A binder for this site on oyster GADD45 alpha (growth arrest and DNA damage-inducible protein) had two kinds of chemistry to satisfy. The target's helices offered a greasy patch of leucine, isoleucine, valine and methionine, bordered by charged side chains, most of them acidic. Covering such a patch buries hydrophobic surface, but can also strip water from nearby charges.

Target sequence: MTVTDLLASKMAHEDRCYMSQVAEAVKDVVDMAATDKRLVLGAMPSAEFLGEEADSVALCLLLENKSDDVLISIQHKLVEAYCWENDIPLLKVDSEDKVRKILSSHTDPNNNEPDDLSCILVKNADKMSSSESMLADFFDYIIKNEIEPFPVITLPE

Starting binder: QEEEIEKALAKILRFVFFFIQIVIKRAKKKGNVEKAIEAINRLEKIAEKEIEEFMKKMDKPFVKSKKFRRKTKKRRKRRRRRRRRRK

Backbone model:
């Protein structure tokens, strides 16, 4: 094993650690926002909130449209354009099941879970957490480096 | 089959109309009609393009390729300016 081989292995490991930290940061932000009741869930409620209080939105999360549903595709493109115009950070995450798992720890037994999780807003907190800061930095990294295709963050199990 | 297409189209148009009303409402609050008109035009073009593609898939799935896309450099420059403002 050469020194070059050792360095390449270390760099690959560090990349996996960073993306794992980003994924954990998403989970943490969603979890904290759910606790604080700072989430807006669903495309219609999110669009309404953006129209009323866009300045109060810290982050928009779009769930990957794996089914290629045309309605969701249009919803996502409209929300993306609006967030871009209003300087709202936006990230894409994978599966609905993982998001529902995070939300399930905060559910009222009498409360119905929302049917639509394709779009989620995280409202501003009084103080930005380190996880929120990491996500904002990751978004800035994507934009600064013109990363294509736009990354889909794989959430932790 | 044709009823399922009409239902899907109705849901799409309902959301597009709703979202345009949201943009109009915000523009009235901000007093910037010109930016609202630009945003509405952009949203209408996005919706029209996606609806056209949907209708072609249901009627003539291989009529036209939509793989040609504009480069996103203009959109990326605007996002870079957002980062500078945050500092």
């Amino acid at each position: 094993m050469t020194v070059t081989d050792l360095l390449a292995s270390k760099m690959a490991h560090e990349d996996r650690c960073y993306m794992s930290q980003v994924a954990e940061a998403v989970k943490d932000v969603v979890d904290m926002a759910a606790t604080d009741k700072r989430l807006v869930l669903g495309a219609m409620p999110s669009a309404e909130f953006l129209g009323e209080e866009a300045d109060s939105v810290a982050l928009c999360l779009l769930l990957e449209n794996k089914s290629d549903d045309v309605l969701i595709s249009i919803q996502h493109k409209l929300v993306e354009a609006y967030c871009w115009e209003n300087d709202i950070p936006l990230l894409k995450v994978d599966s609905e099941d993982k998001v529902r798992k995070i939300l399930s720890s905060h559910t009222d037994p009498n409360n119905n879970e929302p049917d639509d999780l394709s779009c989620i807003l995280v409202k501003n907190a009084d103080k930005m957490s380190s996880s929120e800061s990491m996500l904002a930095d990751f978004f800035d990294y994507i934009i600064k480096n013109e990363i294509e295709p736009f990354p889909v963050i794989t959430l932790p199990e | 089959q044709e009823e399922e297409i009409e239902k899907a189209l109705a849901k799409i148009l309902r959301f597009v109309f709703f979202f345009i009303q949201i943009v109009i409402k915000r523009a009235k609050k901000k007093g910037n009609v010109e930016k609202a008109i630009e945003a509405i035009n952009r949203l209408e073009k996005i919706a029209e393009k996606e609806i056209e593609e949907f209708m072609k898939k249901m009627d003539k799935p291989f009529v036209k390729s939509k793989k040609f896309r504009r480069k996103t450099k203009k959109r990326r420059k605007r996002r870079r300016r957002r980062r500078r403002r945050r500092k």

The 87-residue binder laid its first helix across the target's Met44, Ala47, Leu78 and Tyr82, while its second ran past Val70, Ile74 and Lys77. All structures were computed, and every binding change reflects how a structure prediction model rated that variant's interface, with nothing measured. Each candidate was built on and compared with the parent, the leading design at that point.

## Candidate 1: Arg75Lys

The first edit swapped one positive side chain for another on the binder's third helix, where Arg75 had no stable contact with the target. It was predicted to be neutral. The lysine stayed clear of the target too, and the parent was kept.

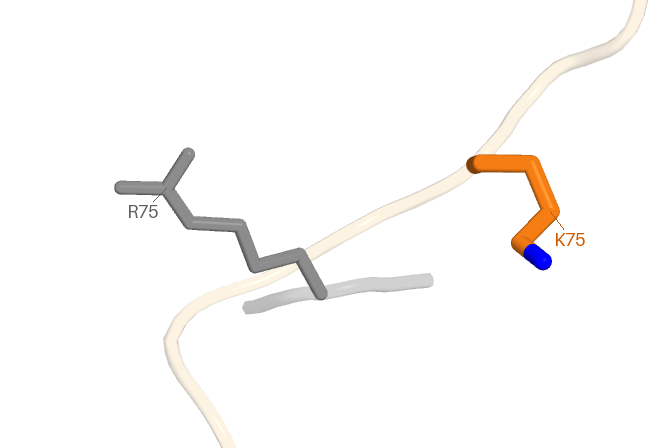
Arg75Lys is shown with the old binder overlaid on the new pose, the old side chain gray and the new one orange; target residues, blue in these close-ups, are too distant to appear. Only one of the repeated predictions is pictured each time, with dashes for its possible hydrogen bonds; the description keeps to bonds found in a majority of the models.

## Candidate 2: Arg82Asn

This edit removed a charge from the same helix, at another binder position that was not engaging the target. Predicted binding was essentially unchanged. Asparagine found no partner either, and the starting design remained the parent.

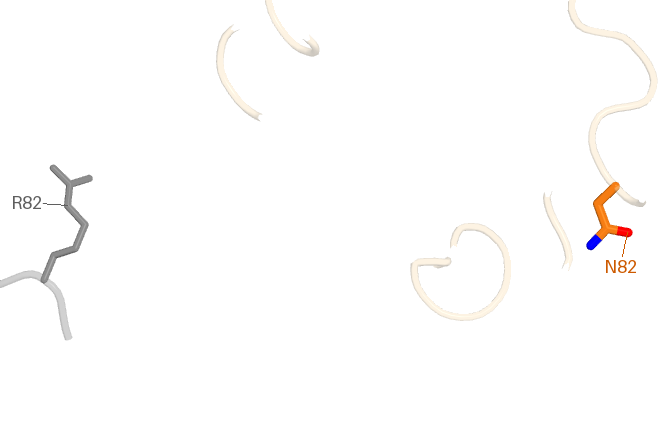
Arg82Asn is shown with the old binder overlaid on the new pose and no target residue near enough to draw.

## Candidate 3: Phe15Ile and Arg82Asn

Arg82Asn returned alongside Phe15Ile, in the binder's first helix. Phe15 had nestled among the target's Ala43, Met44, Ala47, Gln75 and Leu78. The pair was predicted to be neutral and was not kept.

The binder shifted, bringing Ile15 against the target's Met44, Leu71, Ile74 and Gln75. Some contacts elsewhere disappeared, including those of binder Phe19 and Arg26 with target Tyr82. New hydrophobic contacts may have offset the losses.

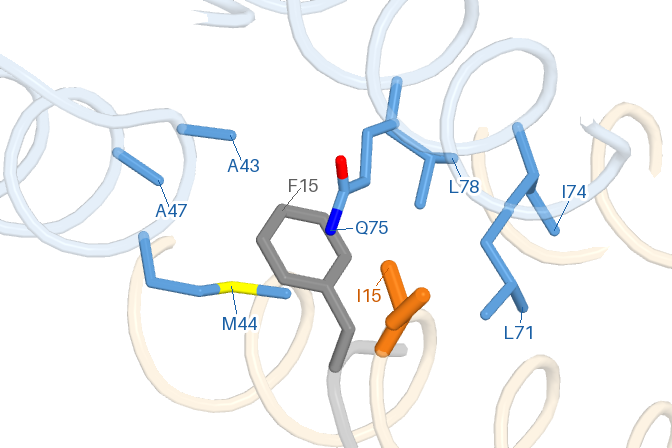
Phe15Ile is shown with target Ala43, Met44, Ala47, Leu71, Ile74, Gln75 and Leu78.

## Candidate 4: Phe19Met and Asn41Thr

The binder's Phe19 sat in the middle of the patch, against the target's Ala47, Leu78, Val79 and Tyr82. Asn41, on the second helix, had no lasting contact. Together the edits were predicted to be beneficial, and this became the parent.

Met19 retained the target's Leu78 and Tyr82, while Thr41 stayed out of contact. Binder Ile22 now reached target Tyr82 and binder Ala39 reached target Glu85, although binder Ile12 lost target Val70. Flexible methionine may have let the helices settle differently, but neither edit was tried alone.

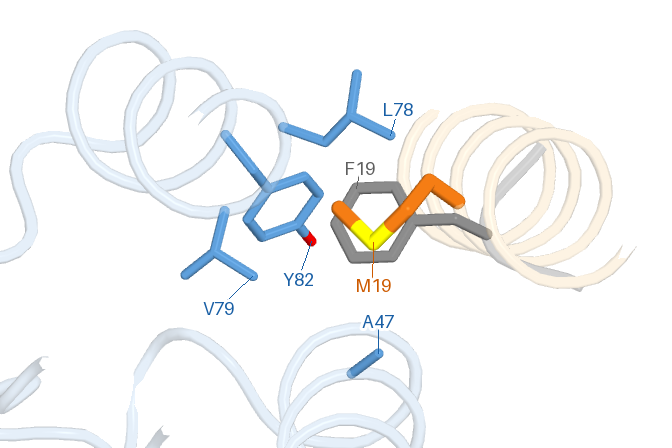
Phe19Met is shown with target Ala47, Leu78, Val79 and Tyr82.

## Candidate 5: Ala8Thr

Early in the binder's first helix, Ala8 made no consistent contact with the target. With threonine there, predicted binding was stronger, and the edit was carried forward. The larger side chain just grazed the target's Val70, perhaps extending the interface, though so light a touch explains little.

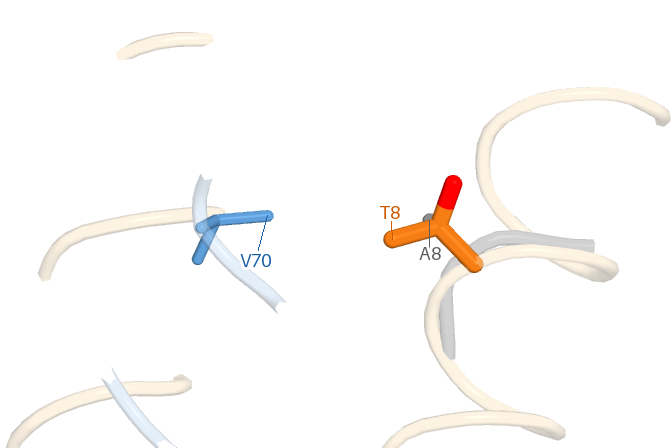
Ala8Thr is shown with target Val70.

## Candidate 6: Met19Val and Glu50Ser

Both edits shortened a binder side chain. Met19 had rested on the target's Leu78 and Tyr82, while Glu50, on the second helix, lay against Ile74 and formed a salt bridge with Lys77. Predicted binding was much weaker, so the parent stood.

Val19 only brushed the target's Ala47, and Ser50 kept Ile74 but lost Lys77. Either the missing hydrophobic coverage or the broken charge pair could have been responsible.

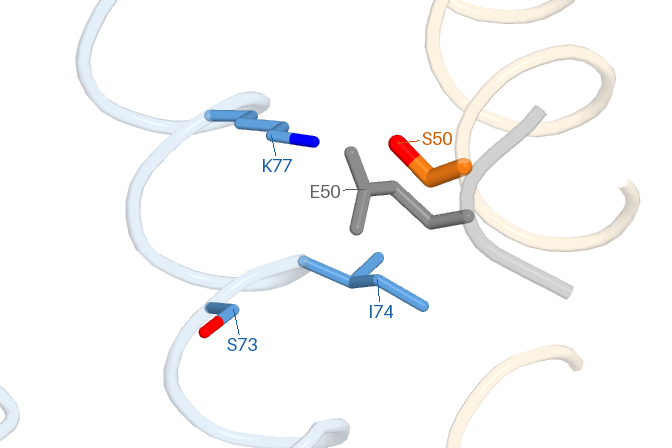
Glu50Ser is shown with target Ser73, Ile74 and Lys77.

## Candidate 7: Arg26Lys

The binder's Arg26, on the first helix, formed a salt bridge with the target's Asp55. Substituting lysine was predicted to be deleterious, and the edit was dropped. Lys26 hydrogen-bonded to the target's Asn86 but no longer paired with Asp55. Arginine's longer reach and broad guanidinium group probably suited that carboxylate better, despite the identical charge.

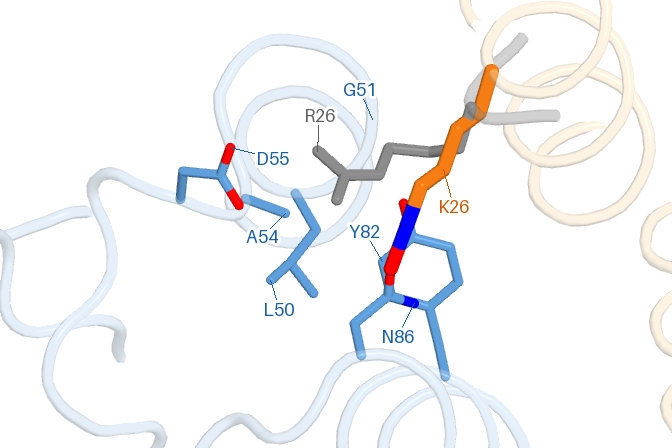
Arg26Lys is shown with target Leu50, Gly51, Ala54, Asp55, Tyr82 and Asn86.

## Candidate 8: Glu50Arg

Here a single edit reversed the charge of binder Glu50, which touched the target's Ile74 and paired with Lys77. It was predicted to be strongly deleterious and was discarded. Arg50 still met Ile74, but the salt bridge was gone. Placing a positive group near the target's lysine likely added to the cost.

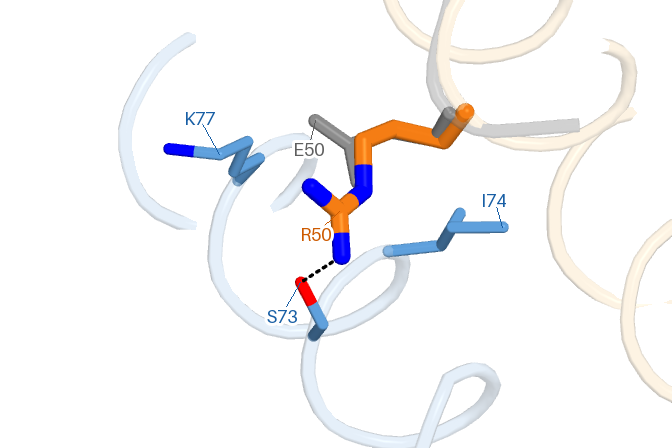
Glu50Arg is shown with target Ser73, Ile74 and Lys77.

## Candidate 9: Val16Ile and Lys57Met

The binder's Val16 lightly touched the target's Leu78, and its Lys57, on the second helix, had a salt bridge with the target's Asp68. Predicted binding weakened with these edits, and neither was kept.

Ile16 gained little from its extra carbon, still only skimming Leu78. Met57 traded the salt bridge for a faint touch on the target's Val70. That trade was the likelier cause, though the edits were not separated.

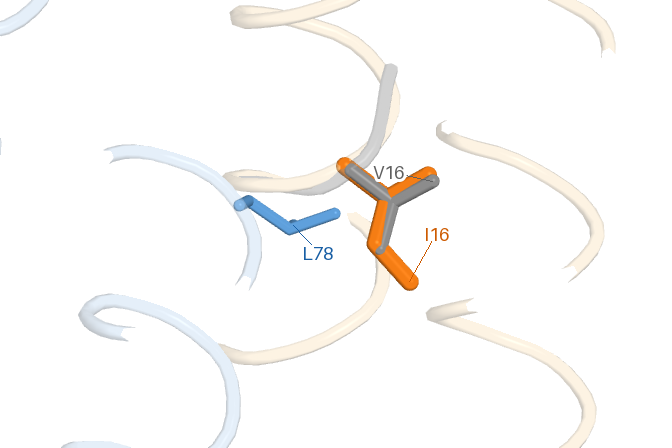
Val16Ile is shown with target Leu78.

## Candidate 10: Phe54Thr

Phe54, on the binder's second helix, covered the target's Val70 at one end of the patch. Threonine made predicted binding far weaker, leaving the parent in place. Thr54 hardly reached Val70, and a salt bridge gained between binder Lys30 and target Asp55 did not compensate. The ring's broad nonpolar face was probably what the site missed.

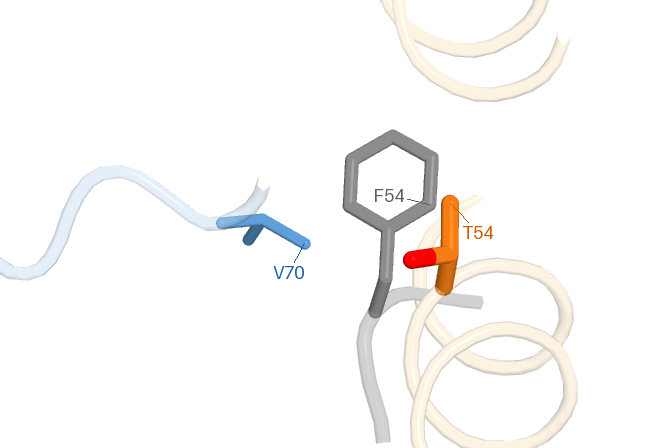
Phe54Thr is shown with target Val70.

## Candidate 11: Val23Phe

This edit put a large ring in place of binder Val23, which leaned on the target's Tyr82. It was predicted to be neutral and was not adopted.

Phe23 spread across the target's Ala81, Tyr82 and Glu85. Other contacts formed, including a hydrogen bond from binder Lys30 to target Asn86, while binder Ile22 lost target Ala47. There was apparently room for the ring, but touching more residues brought no predicted advantage.

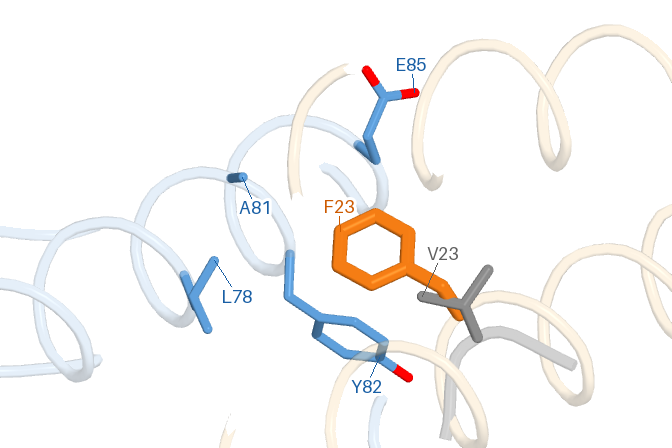
Val23Phe is shown with target Leu78, Ala81, Tyr82 and Glu85.

## Candidate 12: Phe54Lys

The binder's Phe54, still resting on the target's Val70, was next replaced with lysine. The edit was predicted to be deleterious and was set aside. Lys54 maintained contact with Val70, but a slender, charged chain presumably covered it less well than an aromatic ring.

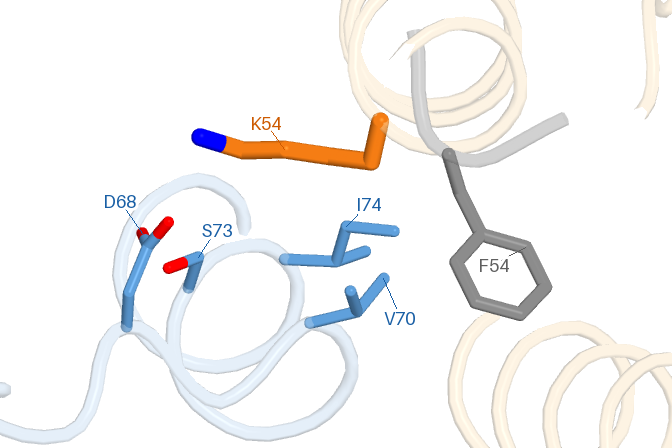
Phe54Lys is shown with target Asp68, Val70, Ser73 and Ile74.

## Candidate 13: Phe18Val

On the binder's first helix, Phe18 lay across the target's Met44, Ala47 and Glu48. Predicted binding was stronger with valine, and this candidate took over as parent. Val18 touched only Met44, so added contacts did not explain the gain. The ring may have crowded the facing helix or shielded the target's Glu48 from water.

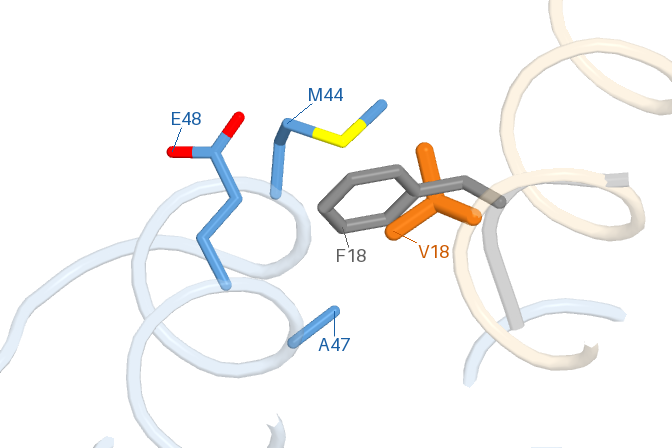
Phe18Val is shown with target Met44, Ala47 and Glu48.

## Candidate 14: Arg26Lys and Glu50Arg

Two earlier edits were combined on the new parent. Binder Arg26 now paired with the target's Asp55 and hydrogen-bonded to Asn86, while binder Glu50 lay against Ile74 and Lys77 without a salt bridge. The combination was predicted to be highly deleterious and was rejected.

Lys26 held on to Asn86 but lost Asp55, and Arg50 brought its positive charge close to Lys77. Both probably hurt, as each had alone, despite a regained salt bridge between binder Lys57 and target Asp68.

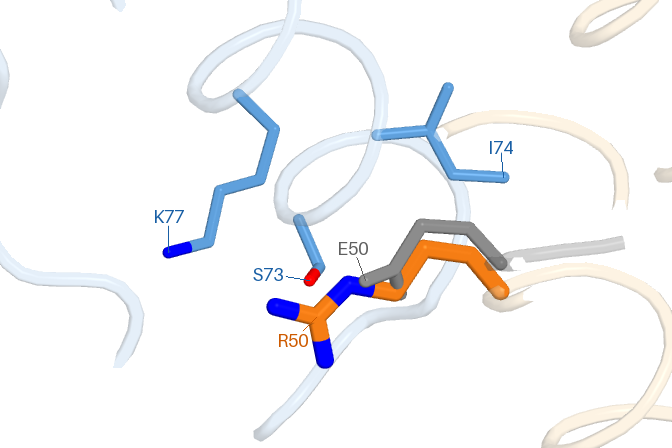
Glu50Arg is shown with target Ser73, Ile74 and Lys77.

## Candidate 15: Glu50Phe and Arg84Met

An aromatic ring replaced binder Glu50 beside the target's Ile74 and Lys77, and methionine replaced Arg84, a binder loop residue with no stable contact. Predicted binding came out weaker, and the parent was retained.

Phe50 touched the target's Ser73, Ile74 and Lys77, while Met84 remained unengaged. The ring supplied surface but no negative charge to complement the lysine, a plausible explanation that the second edit left unconfirmed.

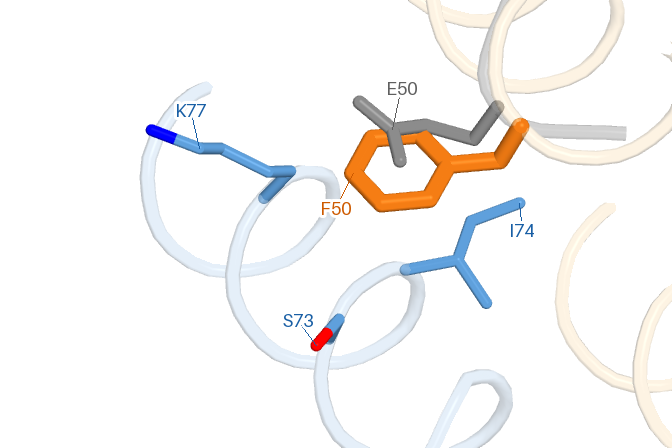
Glu50Phe is shown with target Ser73, Ile74 and Lys77.

## Candidate 16: Lys25Phe

Lys25, on the binder's first helix, made a salt bridge with the target's Glu52. Phenylalanine there was predicted to be deleterious and went no further. The ring only glanced off the target's Gly51, and binder Arg26 lost its snug fit against target Asn86. This acidic rim seemed to offer little hydrophobic surface in return for the charge pair.

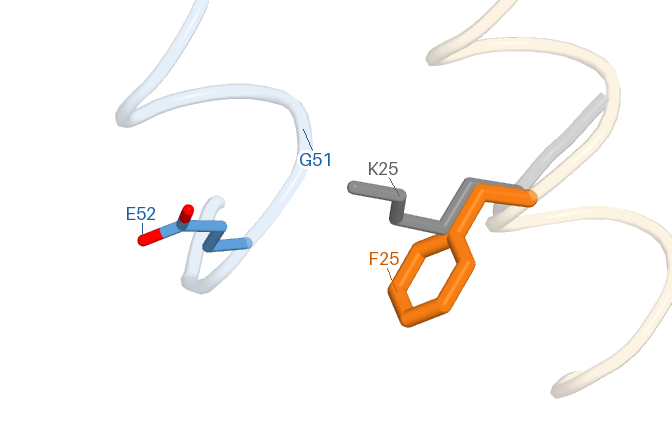
Lys25Phe is shown with target Gly51 and Glu52.

## Candidate 17: Arg14Met and Phe54Ser

The binder's Arg14 lay along the target's Met44, and its Phe54 covered Val70. Changing both gave weaker predicted binding, so neither edit was kept.

Met14 made only slight contact with Met44, while Ser54 still met Val70. The loss was consistent with a preference for phenylalanine at binder position 54, although Arg14Met may have contributed. The contacts did not explain why threonine there had fared worse still.

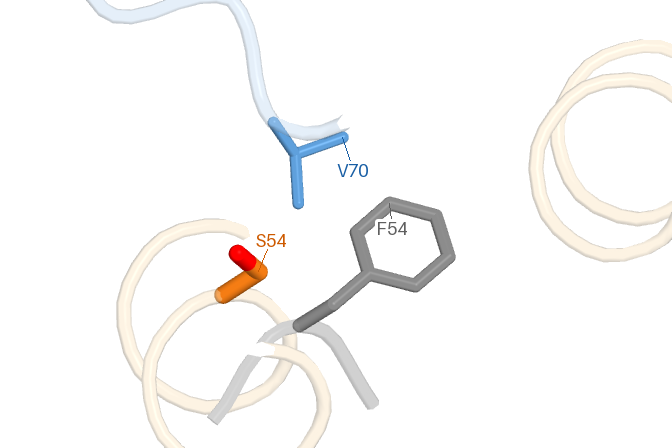
Phe54Ser is shown with target Val70.

## Candidate 18: Ile22Ala and Glu38Arg

Binder Ile22 sat against the target's Ala47, Gly51 and Tyr82, whereas Glu38, on the second helix, had no persistent contact. The pair was predicted to be beneficial and was adopted.

Ala22 kept only Tyr82, and Arg38 found no partner. However, binder Val18 gained the target's Ala47 and Glu48, and binder Met19 gained Ala47, while binder Ile46 lost target Lys77. Alanine may have let the first helix sit closer, or the charge reversal may have suited the acidic target from a distance. Neither edit was isolated.

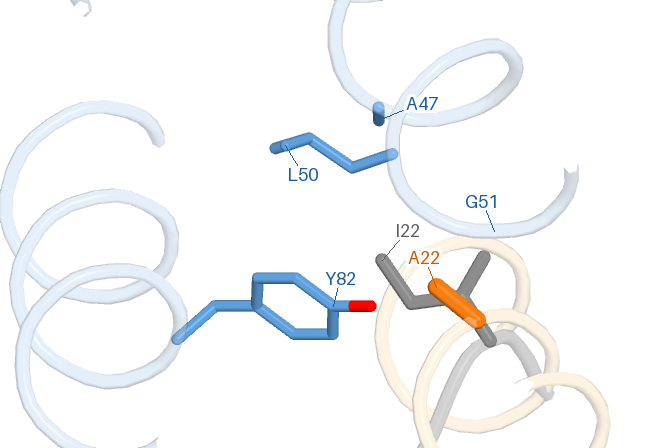
Ile22Ala is shown with target Ala47, Leu50, Gly51 and Tyr82.

## What the predictions favored

Candidate 18 was the best design overall, carrying Ala8Thr, Phe18Val, Phe19Met, Ile22Ala, Glu38Arg and Asn41Thr. Its interface was modelled with confidence, and its predicted binding was much stronger than the starting design's.

Final binder: QEEEIEKTLAKILRFVFVMIQAVIKRAKKKGNVEKAIRAITRLEKIAEKEIEEFMKKMDKPFVKSKKFRRKTKKRRKRRRRRRRRRK

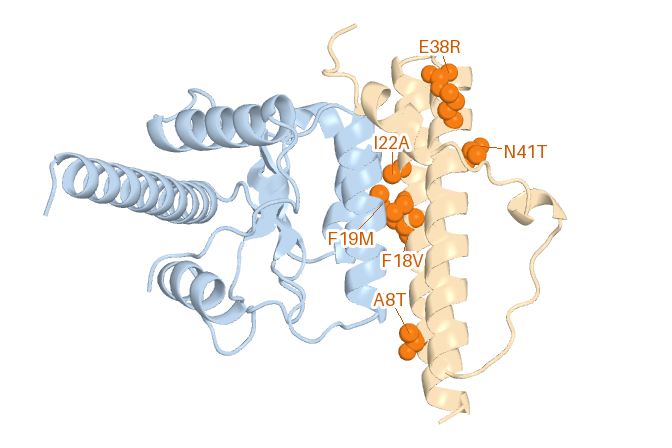
The final complex is shown with the target pale blue, the binder pale orange and side chains that differ from the start as orange spheres.

The predictions favored a hydrophobic center of well-chosen size. Binder Ile12, Phe15, Met19, Leu43 and Ile46 covered the patch around the target's Ile74 and Leu78, and Val23 met Tyr82. Facing the target's Ala47 and Gly51, smaller residues did well: valine at binder position 18 and, as part of a pair, alanine at 22. Near the target's Val70, threonine beat alanine at binder position 8, and phenylalanine beat every alternative tried at 54.

Around the rim, the predictions favored complementary charges: binder Lys25 for target Glu52, binder Arg26 for target Asp55, and binder Glu50 beside target Lys77, even when that pair formed no salt bridge. The edits to avoid were those that put a positive charge next to the target's Lys77, traded a rim charge for a greasy side chain, swapped the binder's Arg26 for lysine, or took its aromatic ring off the target's Val70.